# Reading a nanobody interface on a VOC domain-containing protein, swap by swap

The target is a VOC domain-containing protein from Allobranchiibius, and the binder is a nanobody, a single antibody domain that reaches its target mainly through three loops, CDR1, CDR2 and CDR3. Every structure here, and every verdict on binding, is computed rather than measured.

Target: MTQNTEPHAIQGAPSYIELGVEDADRARAFYGALFGWRMNGAAGPGQASTGGLNIGIHDHDPSSLLEVFFTVHDLDSAIAKVAELGGRIVGDIHAESAEFGRWVECDDDQGVRFGLRQPAG

Starting design: EVQLVESGGGVVQPGGSLRLSCVASRITYIIPLMAWYRQTPGNQRDWLATIDDRGRTRYADSVKGRFTVSRDNAKNTVYLQMNSLRPEDTALYYCRDQRFGYWGQGTLVTVSS

Predicted starting complex, target first:
Amino acid sequence: MTQNTEPHAIQGAPSYIELGVEDADRARAFYGALFGWRMNGAAGPGQASTGGLNIGIHDHDPSSLLEVFFTVHDLDSAIAKVAELGGRIVGDIHAESAEFGRWVECDDDQGVRFGLRQPAG
Amino acid sequence: EVQLVESGGGVVQPGGSLRLSCVASRITYIIPLMAWYRQTPGNQRDWLATIDDRGRTRYADSVKGRFTVSRDNAKNTVYLQMNSLRPEDTALYYCRDQRFGYWGQGTLVTVSS
């Protein structure tokens, strides 16, 4: 094994953020003006890169939340541990993709929404 | 991959009601953020309503007061109750996983006398 490690391979490190907003075009305008974000696509939902993390944006979301996805090395083990610790899975495990890997949404034992993500290897 | 299946479409007279259903094919999960859309030929799909896994909702102005989105998590089903239907509500109705963009195949609603 080389001495190099991937920056976001650390267990428990945040590696993606999903932003839920009412209006994605307003979010593009707001964060574009505030931070200089450049989103893919011309309009509507999409992704922005901040140089360290990708941020997905979706619209028509009454929750208006930021959801952080944390990296785990073994998603199945992490899911079992979430349940053991009093949390729960929200939805199901999504299939691997080259861009994101396997992932699932959770609530912790107090109802705080977060994501777990096992990057493609 | 998630598969969403809409049902409950049909032909109704103006002023009538219909209830649409959206069922996820992998019944072991609850859709965290589901939306309803509709589409007429030659047009983009129009957003109608959103519901999250805790029951919070949003509605497009065009359907507010007439349409109600709800869910039954025991059945892995999200519903769209459509009341006071009008001819302009004639469309193909879709459910969608709103966070990640997966679509159902649609169910047709026709409002005509």

Residues are numbered sequentially along each chain.

## The starting pose

The modelled nanobody sits across two target loops, D59 to S63 and R88 to H94, and the strands beside them. In CDR1, the binder's Y29 packs on the target's G91 and D92, P32 on V90, and L33 on D61. In CDR2, T50 packs on H60 and P62 and hydrogen-bonds to the backbone of H60, while D53, R54 and R58 pair with charged target residues. In CDR3, Q98 hydrogen-bonds to D59, R99 forms salt bridges with E67 and E105, and F100 packs on W103.

Each round changes one or two binder residues in the running best, and the changes are carried forward only if predicted binding improves.

## CDR2 over the D59 to S63 loop

Round 1 makes two swaps in CDR2, T50I and R54Y. Together they are expected to hurt, so the starting design remains the running best. T50 had its contacts with H60 and P62; R54 had a salt bridge with D107 and a hydrogen bond to the backbone of G111. The model finds no placement for the new pair that it can trust, so there are no new contacts to compare. One plausible factor is that isoleucine's side chain cannot hydrogen-bond as threonine's does, but the pair hides each swap's share.

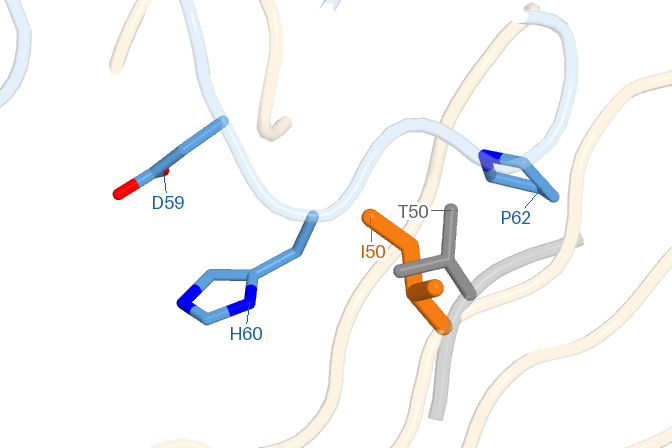
T50I, with the old side chain in gray, the new one in orange and the target's D59, H60 and P62 in blue. Only one of the repeated predictions is pictured each time, with dashes for its possible hydrogen bonds; the text follows the consensus of the predictions, so the two can differ.

Round 2 is D52F, a single swap in CDR2. Computed binding goes down by a large margin, and the swap is dropped. D52 only grazes the target's P62 and S63, so its contacts give little warning of such a loss. The variant has no reliable pose either, which leaves the cause open.

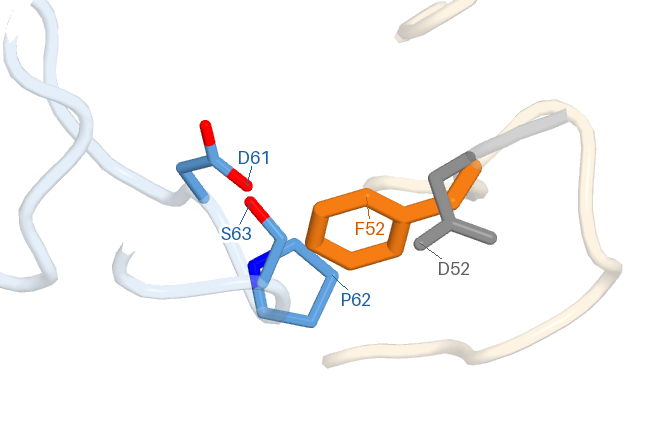
D52F, laid onto the earlier design's pose, near the target's D61, P62 and S63.

## CDR1 beside the R88 to H94 loop

Round 3 puts two arginines into CDR1, Y29R and P32R. This is a predicted gain, and the pair becomes the new running best. R29 still packs on G91, adds I89, and its backbone hydrogen-bonds to D92. The larger change is at position 32, where proline only packed on V90. R32 keeps that contact, forms salt bridges with D61 and E105, and hydrogen-bonds to H58. A positive side chain probably suits these two acids, even with the target's R113 close by, though the two swaps were not tested apart.

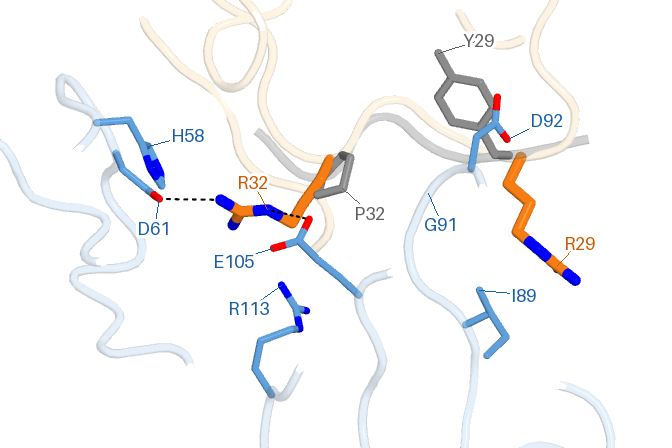
Y29R and P32R, with the target's H58, D61, I89, G91, D92, E105 and R113.

## Where the three loops meet

Round 4 pairs T50Y in CDR2 with F100P in CDR3. The combination is expected to hurt badly, and the running best stands. T50 was touching H60 and P62, and F100 was packing on H94 and W103. With no dependable pose for the variant, the fate of those contacts is unknown. Proline lacks phenylalanine's aromatic ring, which may matter beside W103, but tyrosine at 50 could equally be to blame.

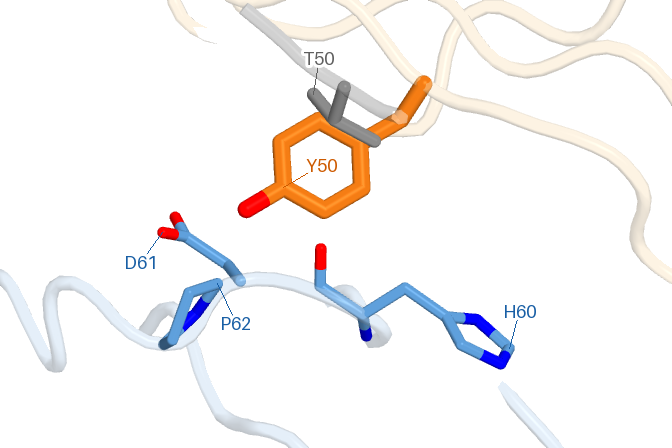
T50Y, with the target's H60, D61 and P62.

Round 5 combines L33V in CDR1 with R58K in CDR2. Computed binding goes down, so neither is kept. Locally, little seems to change: V33 still packs on D61, and K58 keeps both its packing and its salt bridge with E22. However, the whole pose shifts, and R32 loses its salt bridge with D61. Valine is smaller than leucine and may fill the space less well, but the contacts do not settle which swap matters.

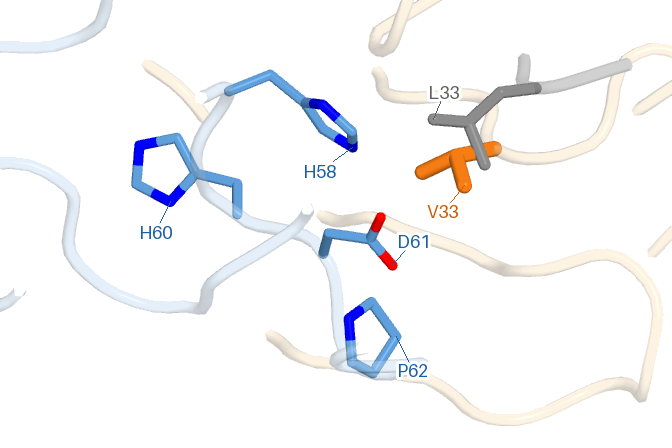
L33V, with the target's H58, H60, D61 and P62.

Round 6 takes out two arginines, through R32S in CDR1 and R54H in CDR2. The result is a predicted loss, and both arginines stay. S32 retains only a hydrogen bond to E105, where R32 had salt bridges with D61 and E105. H54 hydrogen-bonds to R113 but gives up the salt bridge with D107. Serine carries no charge to answer the two acids, a likely part of the loss, though the share due to position 54 cannot be separated.

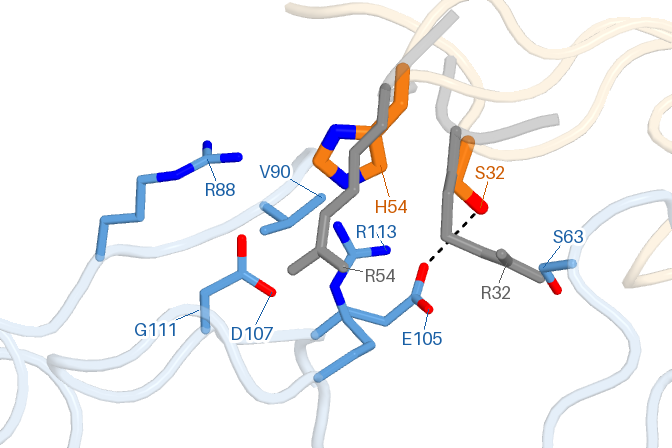
R32S and R54H, with the target's S63, R88, V90, E105, D107, G111 and R113.

Round 7 stays in CDR2 with R54N and R58K, and the pair is expected to hurt. The running best is unchanged. N54 has no steady contact with the target, so the links to D107 and G111 disappear, while K58 again holds E22 much as arginine did. Elsewhere, D53 loses its salt bridge with R88 and R32 exchanges D61 for E67. Asparagine's lack of charge may contribute, but the two swaps are confounded.

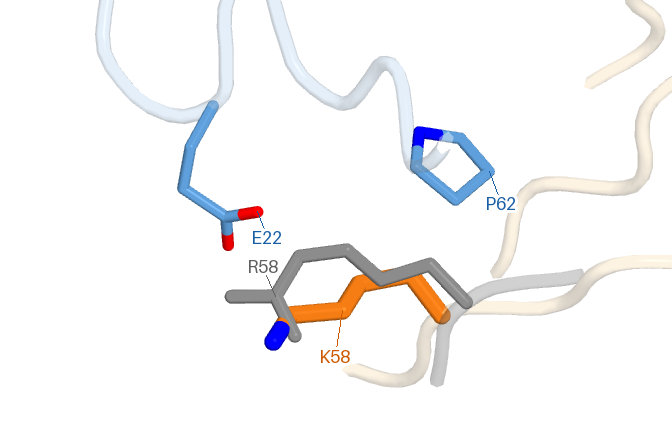
R58K, with the target's E22 and P62.

Round 8 is R99G, alone in CDR3. It brings a large predicted loss, and R99 is retained. This arginine packs on E18, H58 and W103 and forms salt bridges with E18 and E105. The glycine variant gives no trustworthy pose, but glycine has neither the charge nor the side chain to make such contacts, which probably explains much of the drop.

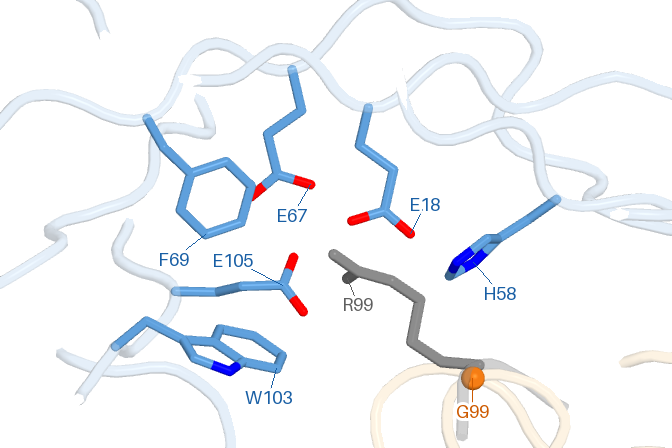
R99G, with the target's E18, H58, E67, F69, W103 and E105.

## CDR1 against V90, G91 and E105

Round 9 brings in two aromatic residues, I30F in CDR1 and F100Y in CDR3. Computed binding goes up, and both are carried forward. I30 had been making only slight contact with G91 and D92, whereas F30 packs on V90 and G91. Y100 keeps the packing on H94 and W103 and adds a hydrogen bond to E105, while R99 loses its salt bridge with that residue. The larger ring at 30 may cover the loop better, but the gain belongs to the pair.

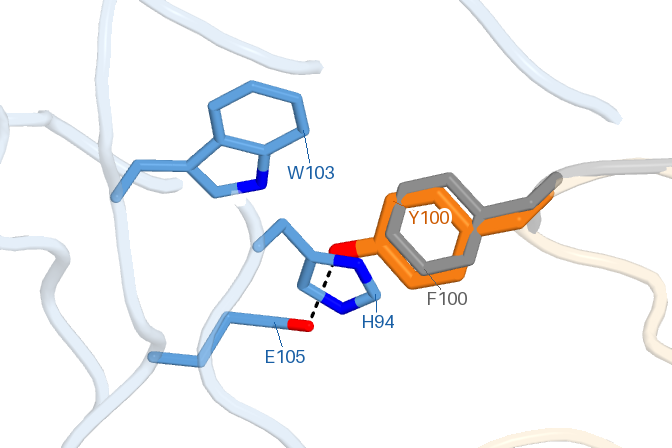
F100Y, with the target's H94, W103 and E105.

Round 10 tests position 32 by itself with R32N. The predicted loss is large, and the arginine stays. N32 still packs on V90 and hydrogen-bonds to E105, but both salt bridges, with D61 and E105, are gone. R99 picks up salt bridges with E67 and E105, apparently without making up the difference. As asparagine is polar but neutral, the missing positive charge is the likeliest cause.

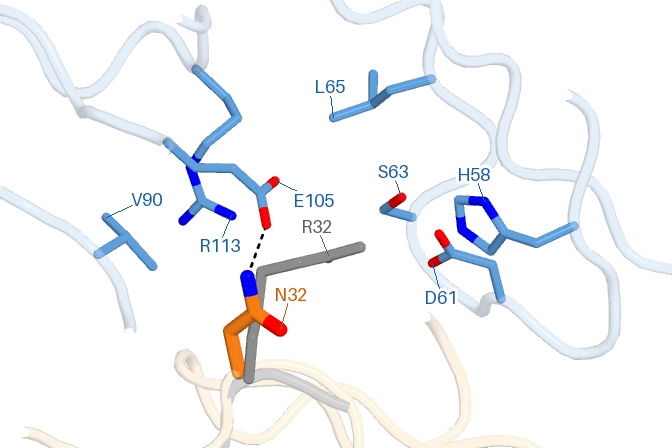
R32N, with the target's H58, D61, S63, L65, V90, E105 and R113.

Round 11 joins R32G in CDR1 to D52S in CDR2. Together they are expected to hurt, and the running best holds. G32 merely brushes V90 and G91, and S52 does little more at P62 and S63, where D52 had packed on P62 and hydrogen-bonded to S63. Glycine cannot supply a charge for D61 and E105, which fits the loss, although D52S may add to it.

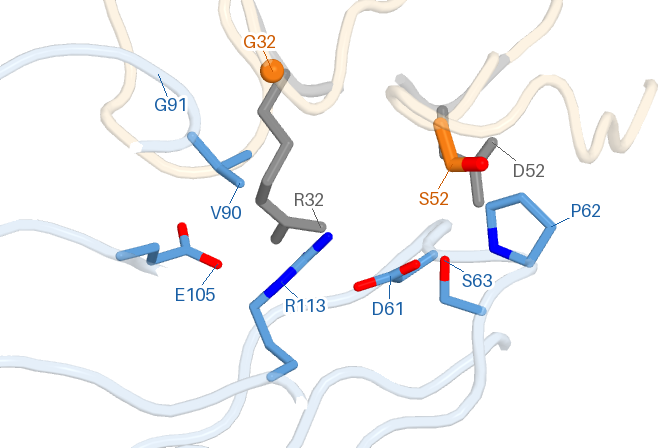
R32G and D52S, with the target's D61, P62, S63, V90, G91, E105 and R113.

## CDR2 and CDR3, with CDR1 alongside

Round 12 makes two CDR2 swaps, D53E and R56A. Computed binding falls sharply, so both are discarded. E53 keeps the salt bridge with R113 but no longer packs on V90; A56 still packs on P62 but not on S63. Alanine's much smaller side chain may leave part of that loop uncovered, yet the round cannot say which swap costs more.

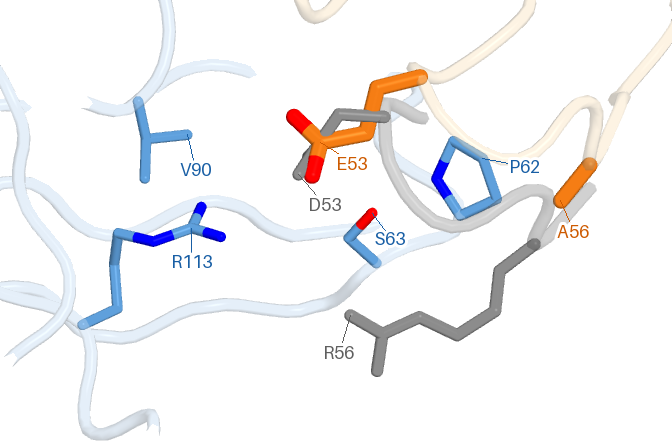
D53E and R56A, with the target's P62, S63, V90 and R113.

Round 13 trims CDR2 and CDR3 with R54M and Y100A. Computed binding stays about level, and the running best is kept. M54 has no steady contact, and A100 only skims H94, so several interactions vanish at little apparent cost. The contacts do not explain this; one swap could be offsetting the other.

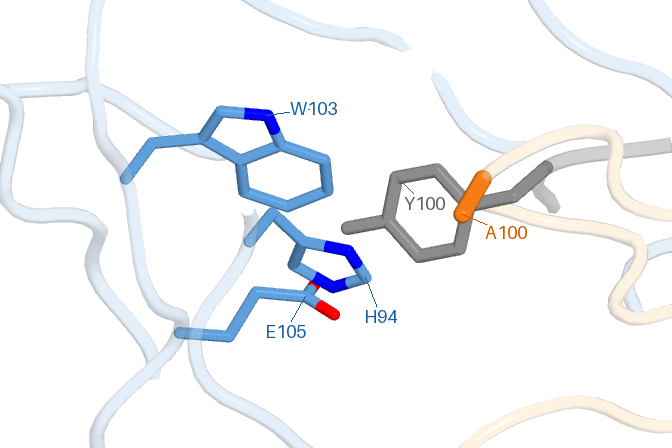
Y100A, with the target's H94, W103 and E105.

Round 14 returns to the same CDR3 position with Y100L alone. It is expected to help, and L100 enters the running best. Leucine gives up the hydrogen bond to E105 but still packs on H94 and W103. An apolar side chain seems to suit this spot, and the lost hydrogen bond does not appear to be essential.

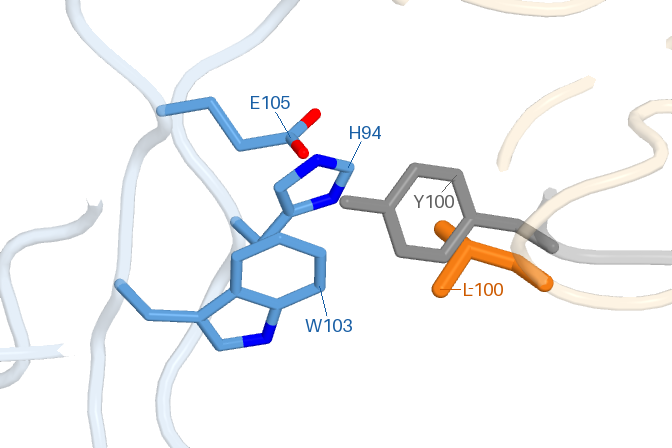
Y100L, with the target's H94, W103 and E105.

Round 15 is R54K, a single swap in CDR2 that leaves predicted binding roughly unchanged. The running best keeps its arginine. K54 maintains the salt bridge with D107 but drops the hydrogen bond to the backbone of G111. The preserved positive charge is a reasonable explanation for the small effect.

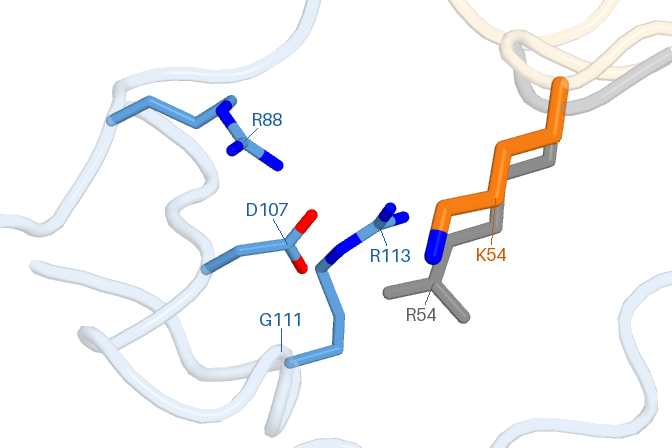
R54K, with the target's R88, D107, G111 and R113.

Round 16 pairs F30Y in CDR1 with R58S in CDR2. The pair is a predicted gain and becomes the new running best. Y30 keeps the packing on V90 and G91 and adds a hydrogen bond to the backbone of G91. S58 replaces the salt bridge with E22 by a hydrogen bond, and R56 gains one to the backbone of S63. Tyrosine's added polar group is a plausible benefit, but R58S may share the credit.

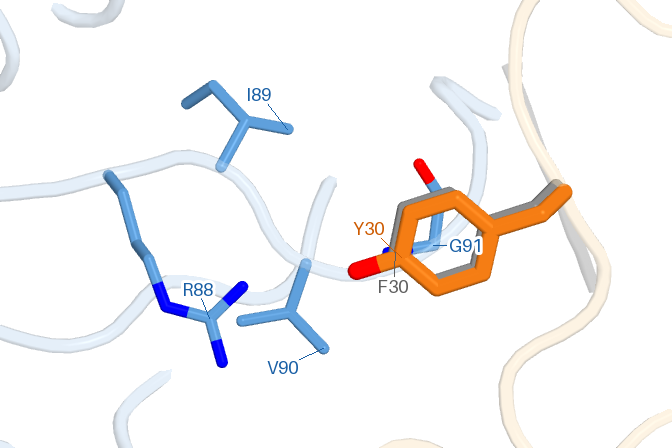
F30Y, with the target's R88, I89, V90 and G91.

## The best design

The last running best is the best design overall, with a large predicted gain over the start. It carries Y29R, I30Y, P32R, R58S and F100L.

Final design: EVQLVESGGGVVQPGGSLRLSCVASRITRYIRLMAWYRQTPGNQRDWLATIDDRGRTSYADSVKGRFTVSRDNAKNTVYLQMNSLRPEDTALYYCRDQRLGYWGQGTLVTVSS

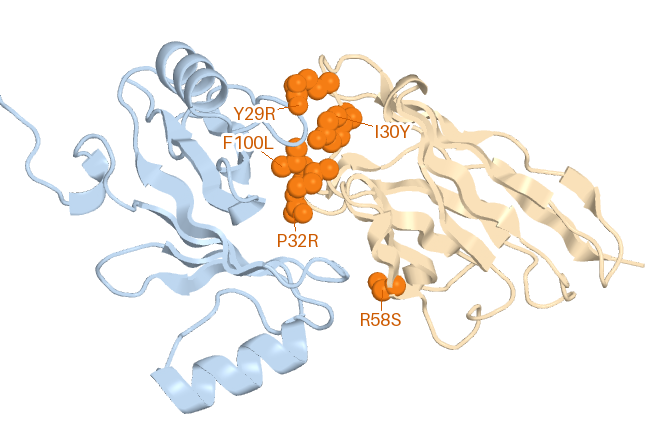
The whole final complex, with the target in pale blue, the binder in pale orange and the side chains that differ from the start as orange spheres.

## What this target wants from a binder

The predictions favor a positive side chain at position 32, facing D61 and E105. Arginine arrived there in a helpful pair, and asparagine alone was costly; serine and glycine also lost, though in company. Arginine at 99, near E18, H58 and W103, looks similarly important, on the evidence of one glycine swap.

Position 30 seems to favor an aromatic residue against V90 and G91, with tyrosine the latest choice, though both steps there were paired. At 100, leucine is predicted to beat tyrosine, which points to apolar packing on H94 and W103 rather than a hydrogen bond to E105.

In CDR2, the safer course is to keep T50, D52, D53 and R56. Only D52F was tested alone, so the case for the other three is weaker. Position 54 is more forgiving: lysine does about as well as arginine, and methionine was tolerated alongside Y100A. At 58, a salt bridge with E22 appears dispensable, since serine came in with a gain.

What to avoid, on these predictions, is removing the charge at 32, stripping 99 back to glycine, or placing a bulky aromatic at 52.